Changes to a minibinder against UPF0102 protein DFJ65_1685

Target, UPF0102 protein DFJ65_1685 from Dermacoccaceae (possibly one domain of it): MDEEMTRHRRSLGAQGEEIAADYLRSLDWSLLERNWRCNEGELDMIAYDCETGAVVAVEVKTRNTAHFGRPVEHVGQDKIDRVHRLVRRWLYEQGLFAREVRVDLIGIVLVDDAVVDLEHLRDIA

Starting binder, 87 residues: MLTPEERERRQREEDQPLLNVLEPALEAREAGDPAAQGDPGDFEVIRYLYEKGEAGELLTPEERAALFRLADKFAPAVFRYLARRRQ

Computed backbone of the complex, before any changes:
Amino acid sequence: MDEEMTRHRRSLGAQGEEIAADYLRSLDWSLLERNWRCNEGELDMIAYDCETGAVVAVEVKTRNTAHFGRPVEHVGQDKIDRVHRLVRRWLYEQGLFAREVRVDLIGIVLVDDAVVDLEHLRDIA
Amino acid sequence: MLTPEERERRQREEDQPLLNVLEPALEAREAGDPAAQGDPGDFEVIRYLYEKGEAGELLTPEERAALFRLADKFAPAVFRYLARRRQ
């Protein structure tokens, strides 16, 4: 595939989010929301982890090279805190009960449309 | 010390997220969703609690215990059902 044909495809971030969604489904998690927005920010994904009973905000970081470290190493505490607050707001707006609320990160390295690394960091906040 | 009115308000606030699980649980069962198939007696109680909550009535201590148990028991099915509808 050349660069011109790539312009008609999903962005690197969108590809990573689809890969993350497939990964979470392989764990038998239920995907509740994708690209949710409110006036205070955005969430990449919200899922239900059936093993722990947690509603999880899942943030996805995708790179097209492994050259400069792992994708998840660049997530700051301020972002994590905001994501945690946003998923609780989402639950409030849905009027739903969750035994636990959690924030996870998924880091993906894509090279030539192939997943060369996937890292799932659970409960980062 | 809470007044009677403050205790009732606090109870309603504590119960509402759990009551909100019951409506989609009923919907999933009526739609035939495999995740919501279970003990018919549970769903009779779910319907009763849901209807009582919709009528604005306060739950008794026994009804609150049942509400917590059923909302917790069926939350996985509810979230799975909701995810299927959004896919």
């Amino acid at each position: 595939m050349d660069e011109e044909m790539t312009r008609h495809r999903r962005s690197l971030g969108a590809q990573g989010e689809e890969i993350a969604a497939d990964y979470l489904r392989s764990l038998d998690w239920s995907l509740l929301e994708r690209n949710w927005r409110c006036n205070e920010g955005e969430l990449d994904m919200i899922a239900y982890d059936c093993e722990t009973g947690a509603v999880v905000a899942v943030e996805v970081k995708t790179r097209n090279t492994a050259h400069f470290g792992r994708p998840v190493e660049h997530v700051g505490q301020d972002k994590i805190d905001r994501v945690h607050r946003l998923v609780r707001r989402w639950l409030y707006e849905q009027g739903l009960f969750a035994r636990e609320v959690r924030v996870d990160l998924i880091g993906i390295v894509l090279v030539d449309d192939a997943v060369v690394d996937l890292e799932h960091l659970r409960d980062i906040a | 010390m809470l007044t009677p009115e403050e205790r009732e308000r606090r109870q309603r606030e504590e119960d509402q997220p759990l009551l909100n699980v019951l409506e989609p649980a009923l919907e999933a069962r009526e739609a035939g969703d495999p995740a919501a198939q279970g003990d018919p007696g549970d769903f009779e109680v779910i319907r009763y609690l849901y209807e009582k909550g919709e009528a604005g009535e306060l739950l008794t201590p026994e009804e609150r215990a049942a509400l917590f148990r059923l909302a917790d028991k069926f939350a996985p099915a509810v979230f799975r059902y909701l995810a299927r509808r959004r896919q």

The site included target strand residues Ser30, Leu32, Glu33, Tyr48 and Val55, helical Gln94, and the loop of Gly95, Leu96 and Phe97. The binder's first helix met the loop, while its third lay across the strands, with charged contacts around the edges. All structures and binding outcomes here were computed by a prediction model, not measured in an assay.

Variant 1. The binder's changes were leucine 18 to isoleucine and phenylalanine 74 to histidine. Leu18 had rested against target Phe97, while Phe74 had no stable target contact. With these introduced, predicted binding stayed about the same, and the starting design remained the running best. Neither new residue held a contact, and binder Asn20 and Phe79 lost hold of target Gly95 and Leu96, respectively. These contacts were apparently dispensable here.

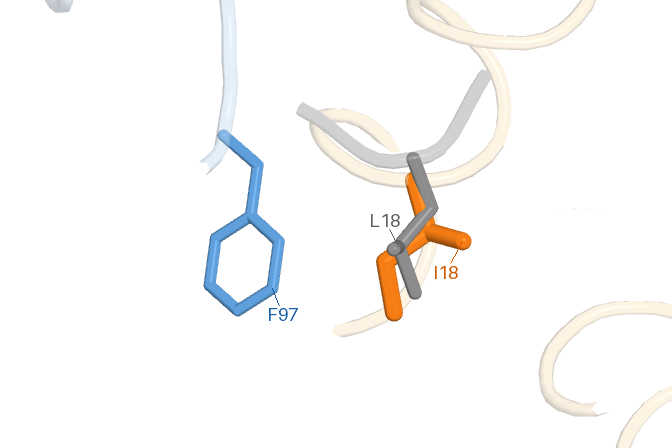
Leucine 18 to isoleucine beside target Phe97, with the old side chain gray, the new one orange and target residues blue. These views use one predicted model apiece and draw its polar contacts as dashes; the text follows the consensus of the predictions, so the two can differ.

Variant 2. Phenylalanine 79 went to leucine and alanine 83 to glycine, both in the third helix. Phe79 had nestled among target Leu32, Tyr48, Val55 and Leu96, and Ala83 against Ser30. The complex was predicted to form less readily, and the binder could not be placed reliably. Leucine probably filled the hydrophobic patch less fully, and glycine may have loosened the helix.

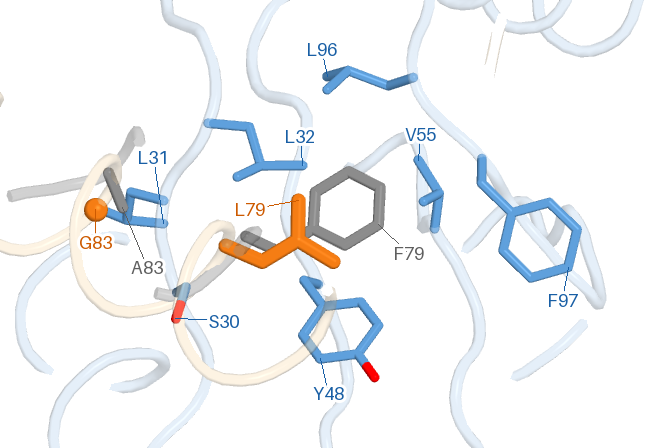
Phenylalanine 79 to leucine and alanine 83 to glycine, near target Ser30, Leu32, Tyr48 and Val55.

Variant 3. Aspartate 72 became asparagine and arginine 80 became tyrosine. The old residues had formed salt bridges with target Arg99 and Asp28, respectively. The modelled complex seemed more loosely bound, with no dependable arrangement. Neutralizing both charges may have removed attractions that helped orient the third helix.

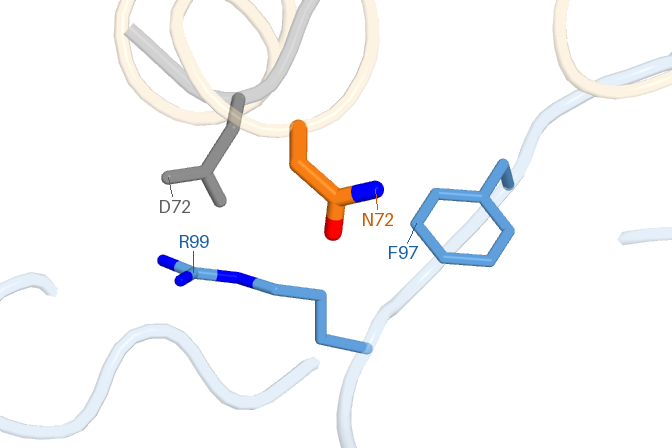
Aspartate 72 to asparagine, with target Phe97 and Arg99.

Variant 4. The changes were arginine 80 to glutamate and arginine 86 to lysine. Arg80 had paired with target Asp28. Arg86 had leaned on target Leu32, hydrogen-bonded to its backbone and to Gln94, and formed a salt bridge with Glu33. The swaps left a weaker predicted binder whose position was uncertain. Glutamate could have repelled Asp28, and lysine, although positive, lacks arginine's broad array of hydrogen-bond donors.

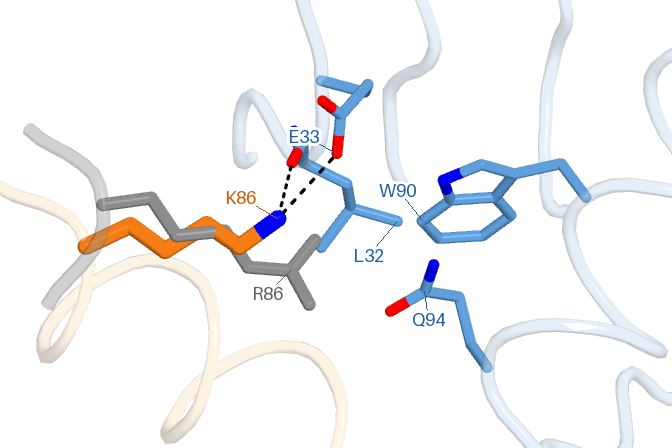
Arginine 86 to lysine, with target Leu32, Glu33, Trp90 and Gln94.

Variant 5. Leucine 18, against target Phe97, went to tyrosine, and arginine 80, paired with target Asp28, went to leucine. Predicted binding weakened, and no reliable placement emerged. The bulkier ring or the missing charge could have been responsible.

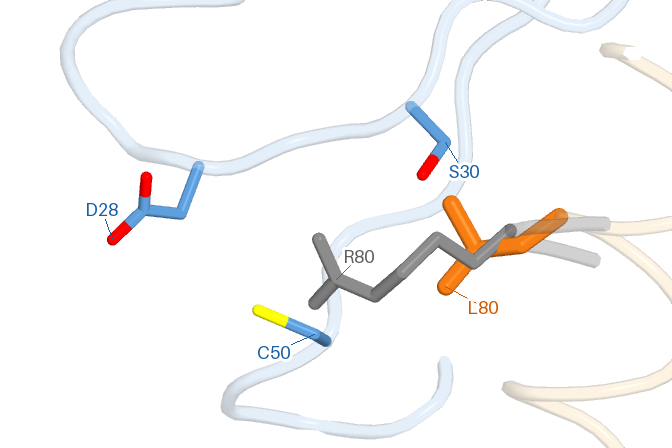
Arginine 80 to leucine, with target Asp28, Ser30 and Cys50.

Variant 6. This combined asparagine 20 to threonine with arginine 86 to leucine. Asn20 had touched target Gly95 and hydrogen-bonded to its backbone, while Arg86 had linked target Leu32, Glu33 and Gln94. In the model the complex formed less readily and had no clear geometry. Threonine may have been too short to reach the backbone, and leucine could supply none of arginine's polar bonds.

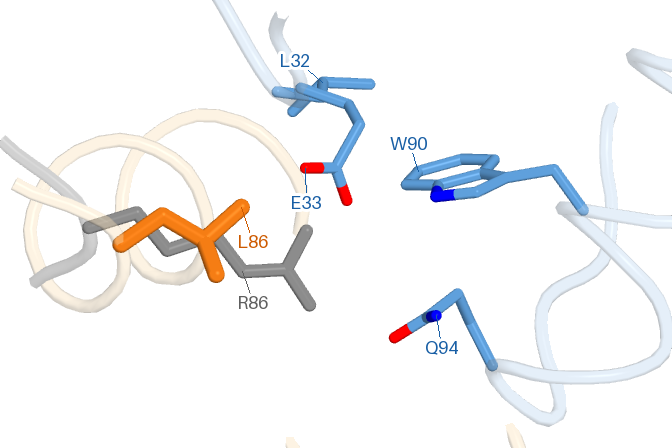
Arginine 86 to leucine, with target Leu32, Glu33, Trp90 and Gln94.

Variant 7. Alanine 83, against target Ser30, became arginine, and arginine 86, beside target Glu33 and Gln94, became lysine. The predicted complex seemed looser, and its contacts could not be assigned with confidence. A long side chain may have crowded the space alanine had occupied, though the lysine could also have contributed.

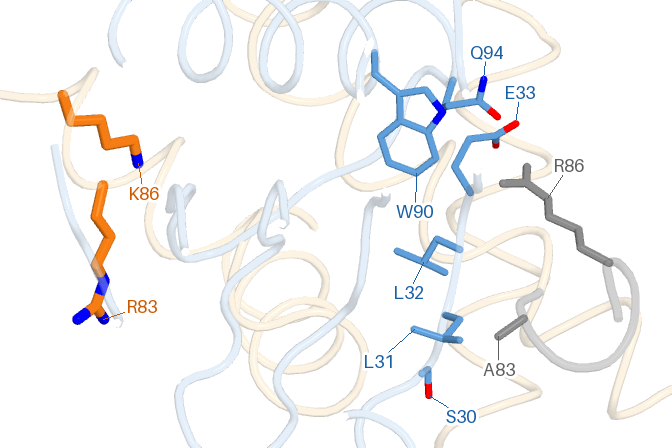
Alanine 83 to arginine and arginine 86 to lysine, laid onto the earlier design's pose near target Ser30, Leu32 and Glu33.

Variant 8. Alanine 77 went to leucine and valine 78 to alanine. Both sat in the third helix without lasting target contacts. Swapping them in gave a much stronger predicted binder, which became the running best. Neither new residue engaged the target. However, binder Pro17 now met target Leu96 and formed a backbone-to-backbone hydrogen bond with Phe97, which binder Phe68 also reached. Arg86 lost its bond to the target's Leu32 backbone. The pair may have adjusted how the binder's helices packed together, presenting them better to the loop.

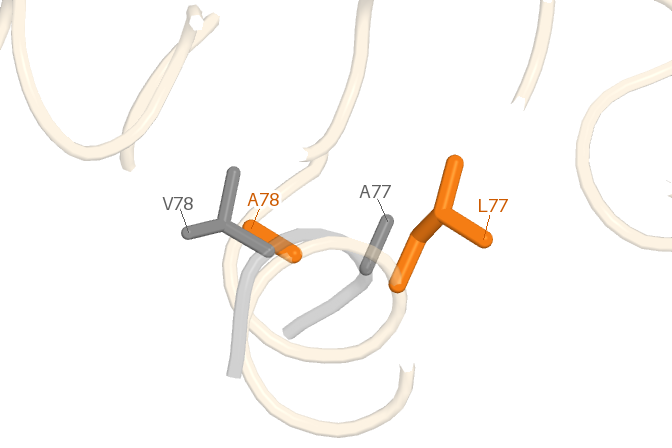
Alanine 77 to leucine and valine 78 to alanine, with no target residue close enough to draw.

Variant 9. On the new running best, phenylalanine 79 became arginine and arginine 80 became methionine. Phe79 had covered target Leu32, Tyr48 and Val55, whereas Arg80 by now only grazed Ser30. Predicted binding weakened sharply, leaving the binder without a trustworthy position. Putting a charge into the hydrophobic patch seemed the likelier cause.

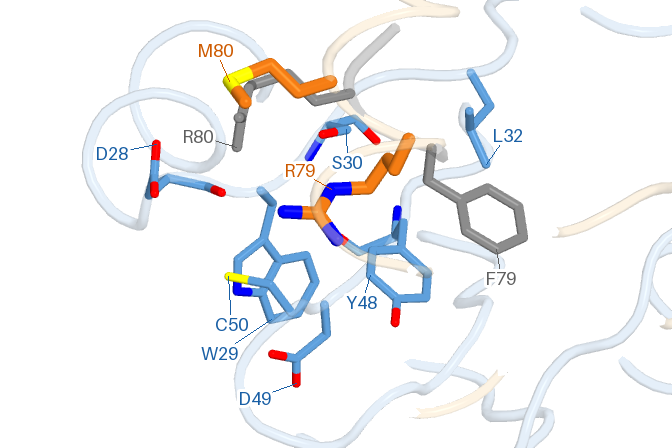
Phenylalanine 79 to arginine and arginine 80 to methionine, laid onto the earlier design's pose near target Asp28, Ser30, Leu32 and Tyr48.

Variant 10. Leucine 18, on target Phe97, went to tryptophan, and arginine 86, contacting target Leu32, Glu33 and Gln94, went to leucine. The complex was computed to form less readily. Trp18 touched both Phe97 and Arg99, but binder Pro17 lost its backbone bond to Phe97, and Val21 and Phe68 came off that ring. Leu86 kept only the Leu32 contact. Tryptophan may have displaced its neighbors, while leucine gave up a salt bridge and a hydrogen bond.

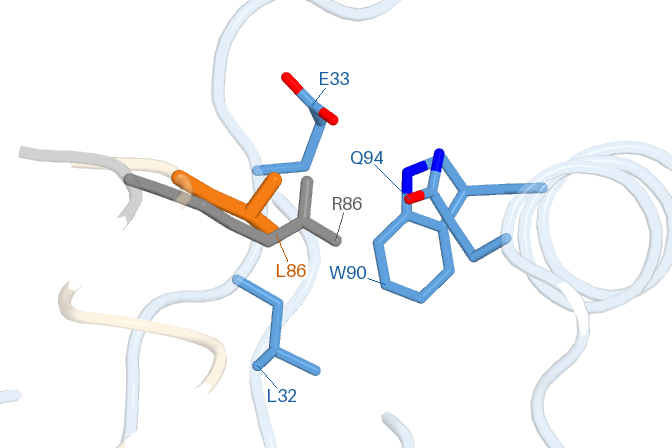
Arginine 86 to leucine, beside target Leu32, Glu33, Trp90 and Gln94.

Variant 11. Asparagine 20, bonded to the target's Gly95 backbone, became histidine, and proline 76, against target Tyr48, became glutamate. The modelled complex seemed far more loosely bound. His20 kept the hydrogen bond but lost the packing. Glu76 touched Tyr48 and Cys50 but lay close to target Asp28, and binder Pro17's backbone bond and Phe68's contact with Phe97 disappeared. Repulsion between the two acids was a plausible contributor.

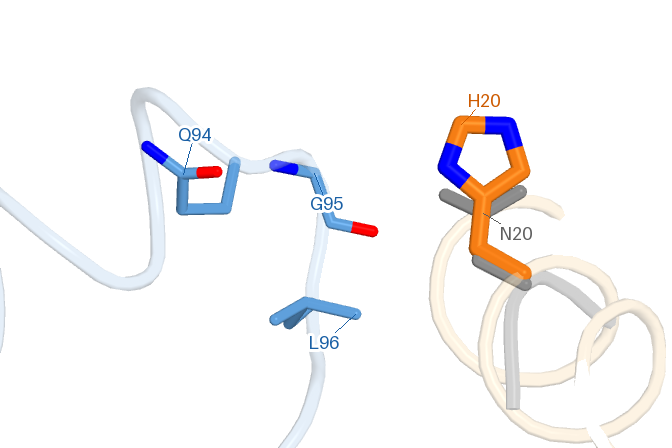
Asparagine 20 to histidine, with target Gln94, Gly95 and Leu96.

Variant 12. The changes were phenylalanine 79 to glutamine and arginine 86 to methionine. Phe79 had lain on target Leu32, Tyr48 and Val55, and Arg86 had bonded to Glu33 and Gln94. The result was a much weaker predicted binder that the model could not place with confidence. Both positions were probably mismatched, with a polar amide facing hydrophobic residues and a nonpolar chain facing polar ones.

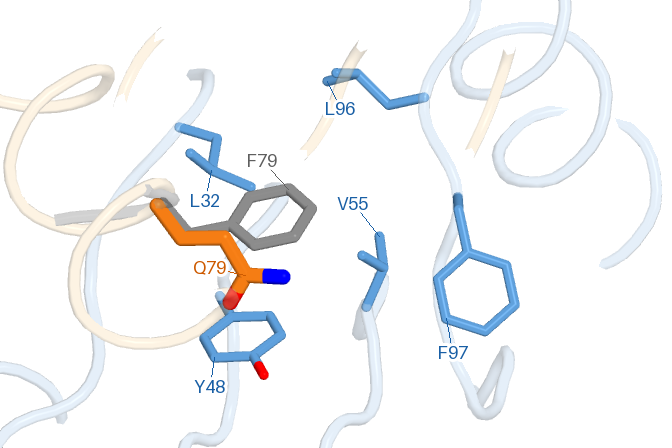
Phenylalanine 79 to glutamine, laid onto the earlier design's pose near target Leu32, Tyr48 and Val55.

Variant 13. Phenylalanine 79, in the patch around target Val55, went to tyrosine, and alanine 83, on target Ser30, went to valine. Predicted binding fell steeply, and the binder's placement was unresolved. Although both changes were modest, the patch may have had no room or partner for a hydroxyl, and branched valine may have fitted poorly against the strand.

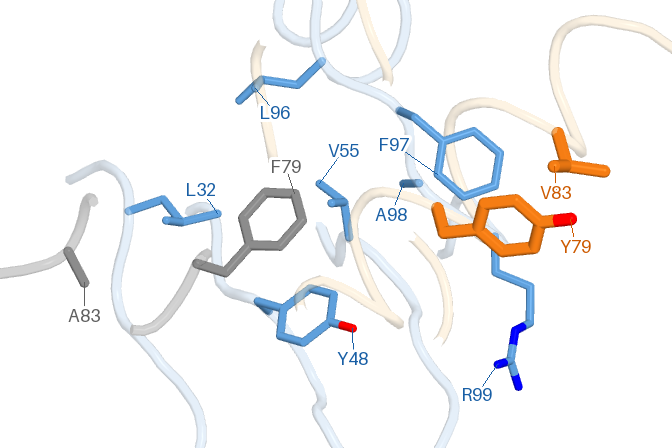
Phenylalanine 79 to tyrosine and alanine 83 to valine, laid onto the earlier design's pose near target Leu32, Tyr48, Val55 and Leu96.

Variant 14. Aspartate 72 became glycine and arginine 86 became tyrosine. They had formed salt bridges with target Arg99 and Glu33, respectively. The predicted complex formed far less readily. Gly72 only brushed Arg99, and Tyr86 scarcely reached Gln94. Losing charge pairs at both ends of this stretch of helix probably loosened its grip.

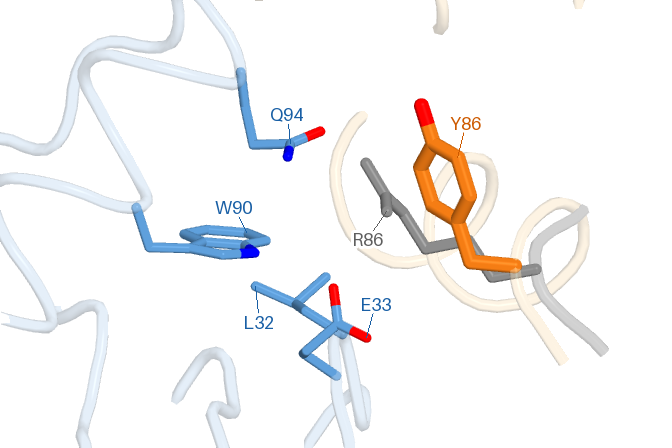
Arginine 86 to tyrosine, with target Leu32, Glu33, Trp90 and Gln94.

Variant 15. Alanine 71 went to valine and arginine 85 to lysine, two third-helix positions with no persistent target contact. The modelled complex seemed more tightly bound, and this became the running best. Val71 now rested on target Phe97, while Lys85 made no stable contact. Binder Asn20, Phe68 and Leu82 stopped packing against target Gly95, Phe97 and Leu96, respectively. Valine's added hydrophobic reach was a likely benefit, although it was not tested alone.

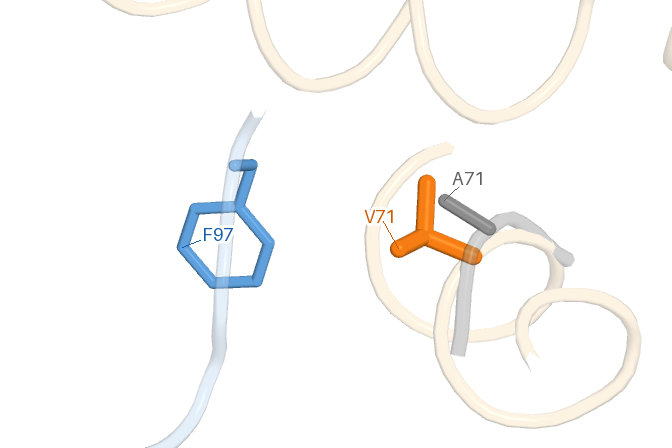
Alanine 71 to valine, with target Phe97.

Variant 16. On that design, aspartate 72 became lysine and arginine 86 became lysine. Asp72 had paired with target Arg99, and Arg86 had bonded to Glu33, Gln94 and the Leu32 backbone. The swaps left a far weaker predicted binder with no well-defined position. Lys72 would have faced a like charge, and Lys86 probably could not serve all three partners.

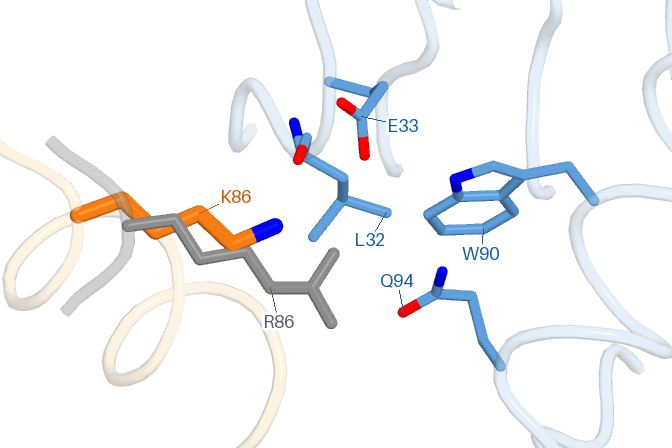
Arginine 86 to lysine, laid onto the earlier design's pose near target Leu32, Glu33, Trp90 and Gln94.

Variant 17. Leucine 18, against target Phe97, went to phenylalanine, and alanine 83, against target Ser30, went to asparagine. Predicted binding weakened greatly. Phe18 still touched Phe97, and Asn83 reached both Ser30 and Leu31, so the contacts alone did not explain the drop. Either larger side chain may have strained the fit.

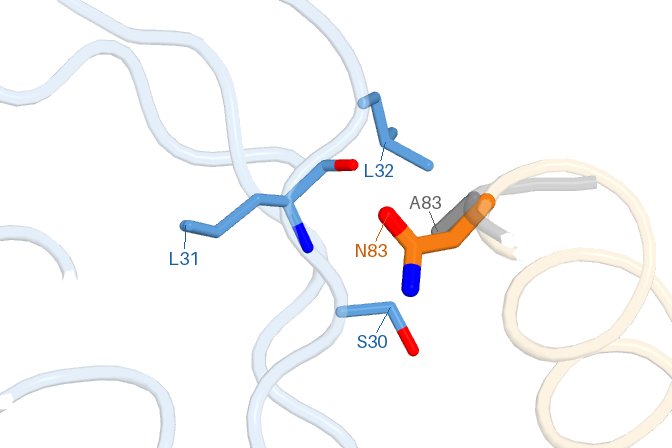
Alanine 83 to asparagine, with target Ser30, Leu31 and Leu32.

Variant 18. Leucine 18 became lysine and proline 24 became valine, both in the first helix. Leu18 had touched target Phe97, and Pro24 had no regular contact. The complex was predicted to form more readily, making this the running best. Lys18 still lay against Phe97, presumably through its hydrocarbon stem. Val24 only skimmed target Leu96, but binder Val21 and Phe79 both gained contact with it. Removing proline may have let the helix settle closer, though the two changes were not separated.

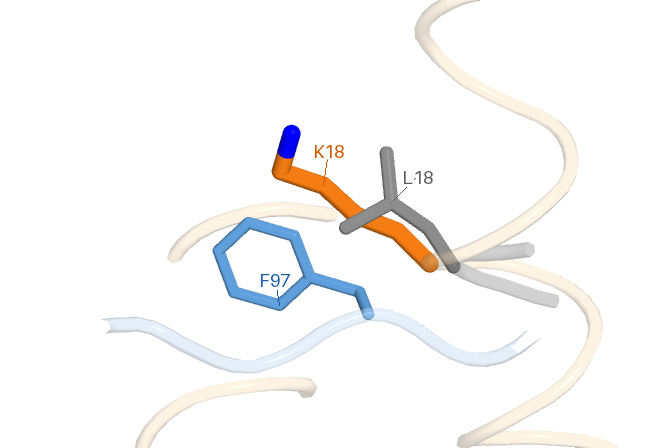
Leucine 18 to lysine, with target Phe97.

The overall best was variant 18, with a confidently modelled interface and much stronger predicted binding than the start. It carried forward leucine 18 to lysine, proline 24 to valine, alanine 71 to valine, alanine 77 to leucine, valine 78 to alanine and arginine 85 to lysine.

Final binder: MLTPEERERRQREEDQPKLNVLEVALEAREAGDPAAQGDPGDFEVIRYLYEKGEAGELLTPEERAALFRLVDKFAPLAFRYLARKRQ

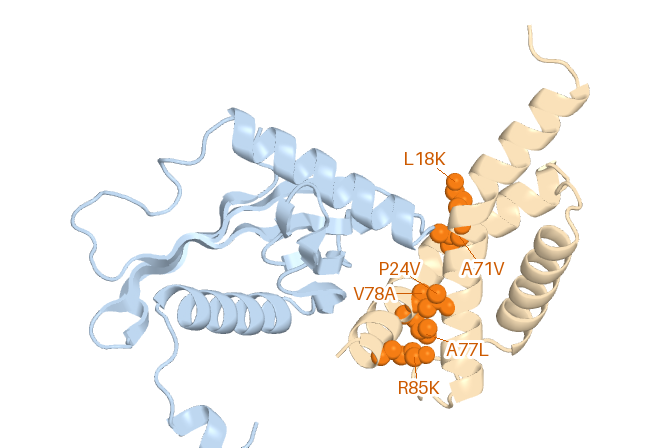
The whole final complex, with the target pale blue, the binder pale orange and side chains that differ from the start as orange spheres.

Because changes came in pairs, single-position preferences remained inferences. Along the target's strands, the predictions favored binder Phe79 in the patch of Leu32, Tyr48, Val55 and Leu96, small Ala83 against Ser30, and Pro76 on Tyr48. They also favored Arg86 bridging target Glu33 and Gln94. At the target's loop they favored compact hydrophobic residues, namely binder Pro17, Val21 and Val71, with hydrogen bonds from the Pro17 backbone to target Phe97 and from Asn20 to the Gly95 backbone. Position 18 accepted a flexible lysine, and positions with little or no target contact, such as 24, 77 and 78, were worth varying.

The predictions argued against replacing binder Phe79, Ala83 or Arg86, even conservatively, and against aromatic rings at 18 or an acid near target Asp28. Variants that replaced binder Asp72 or Arg80 also fared worse, although neither salt bridge featured in the final interface.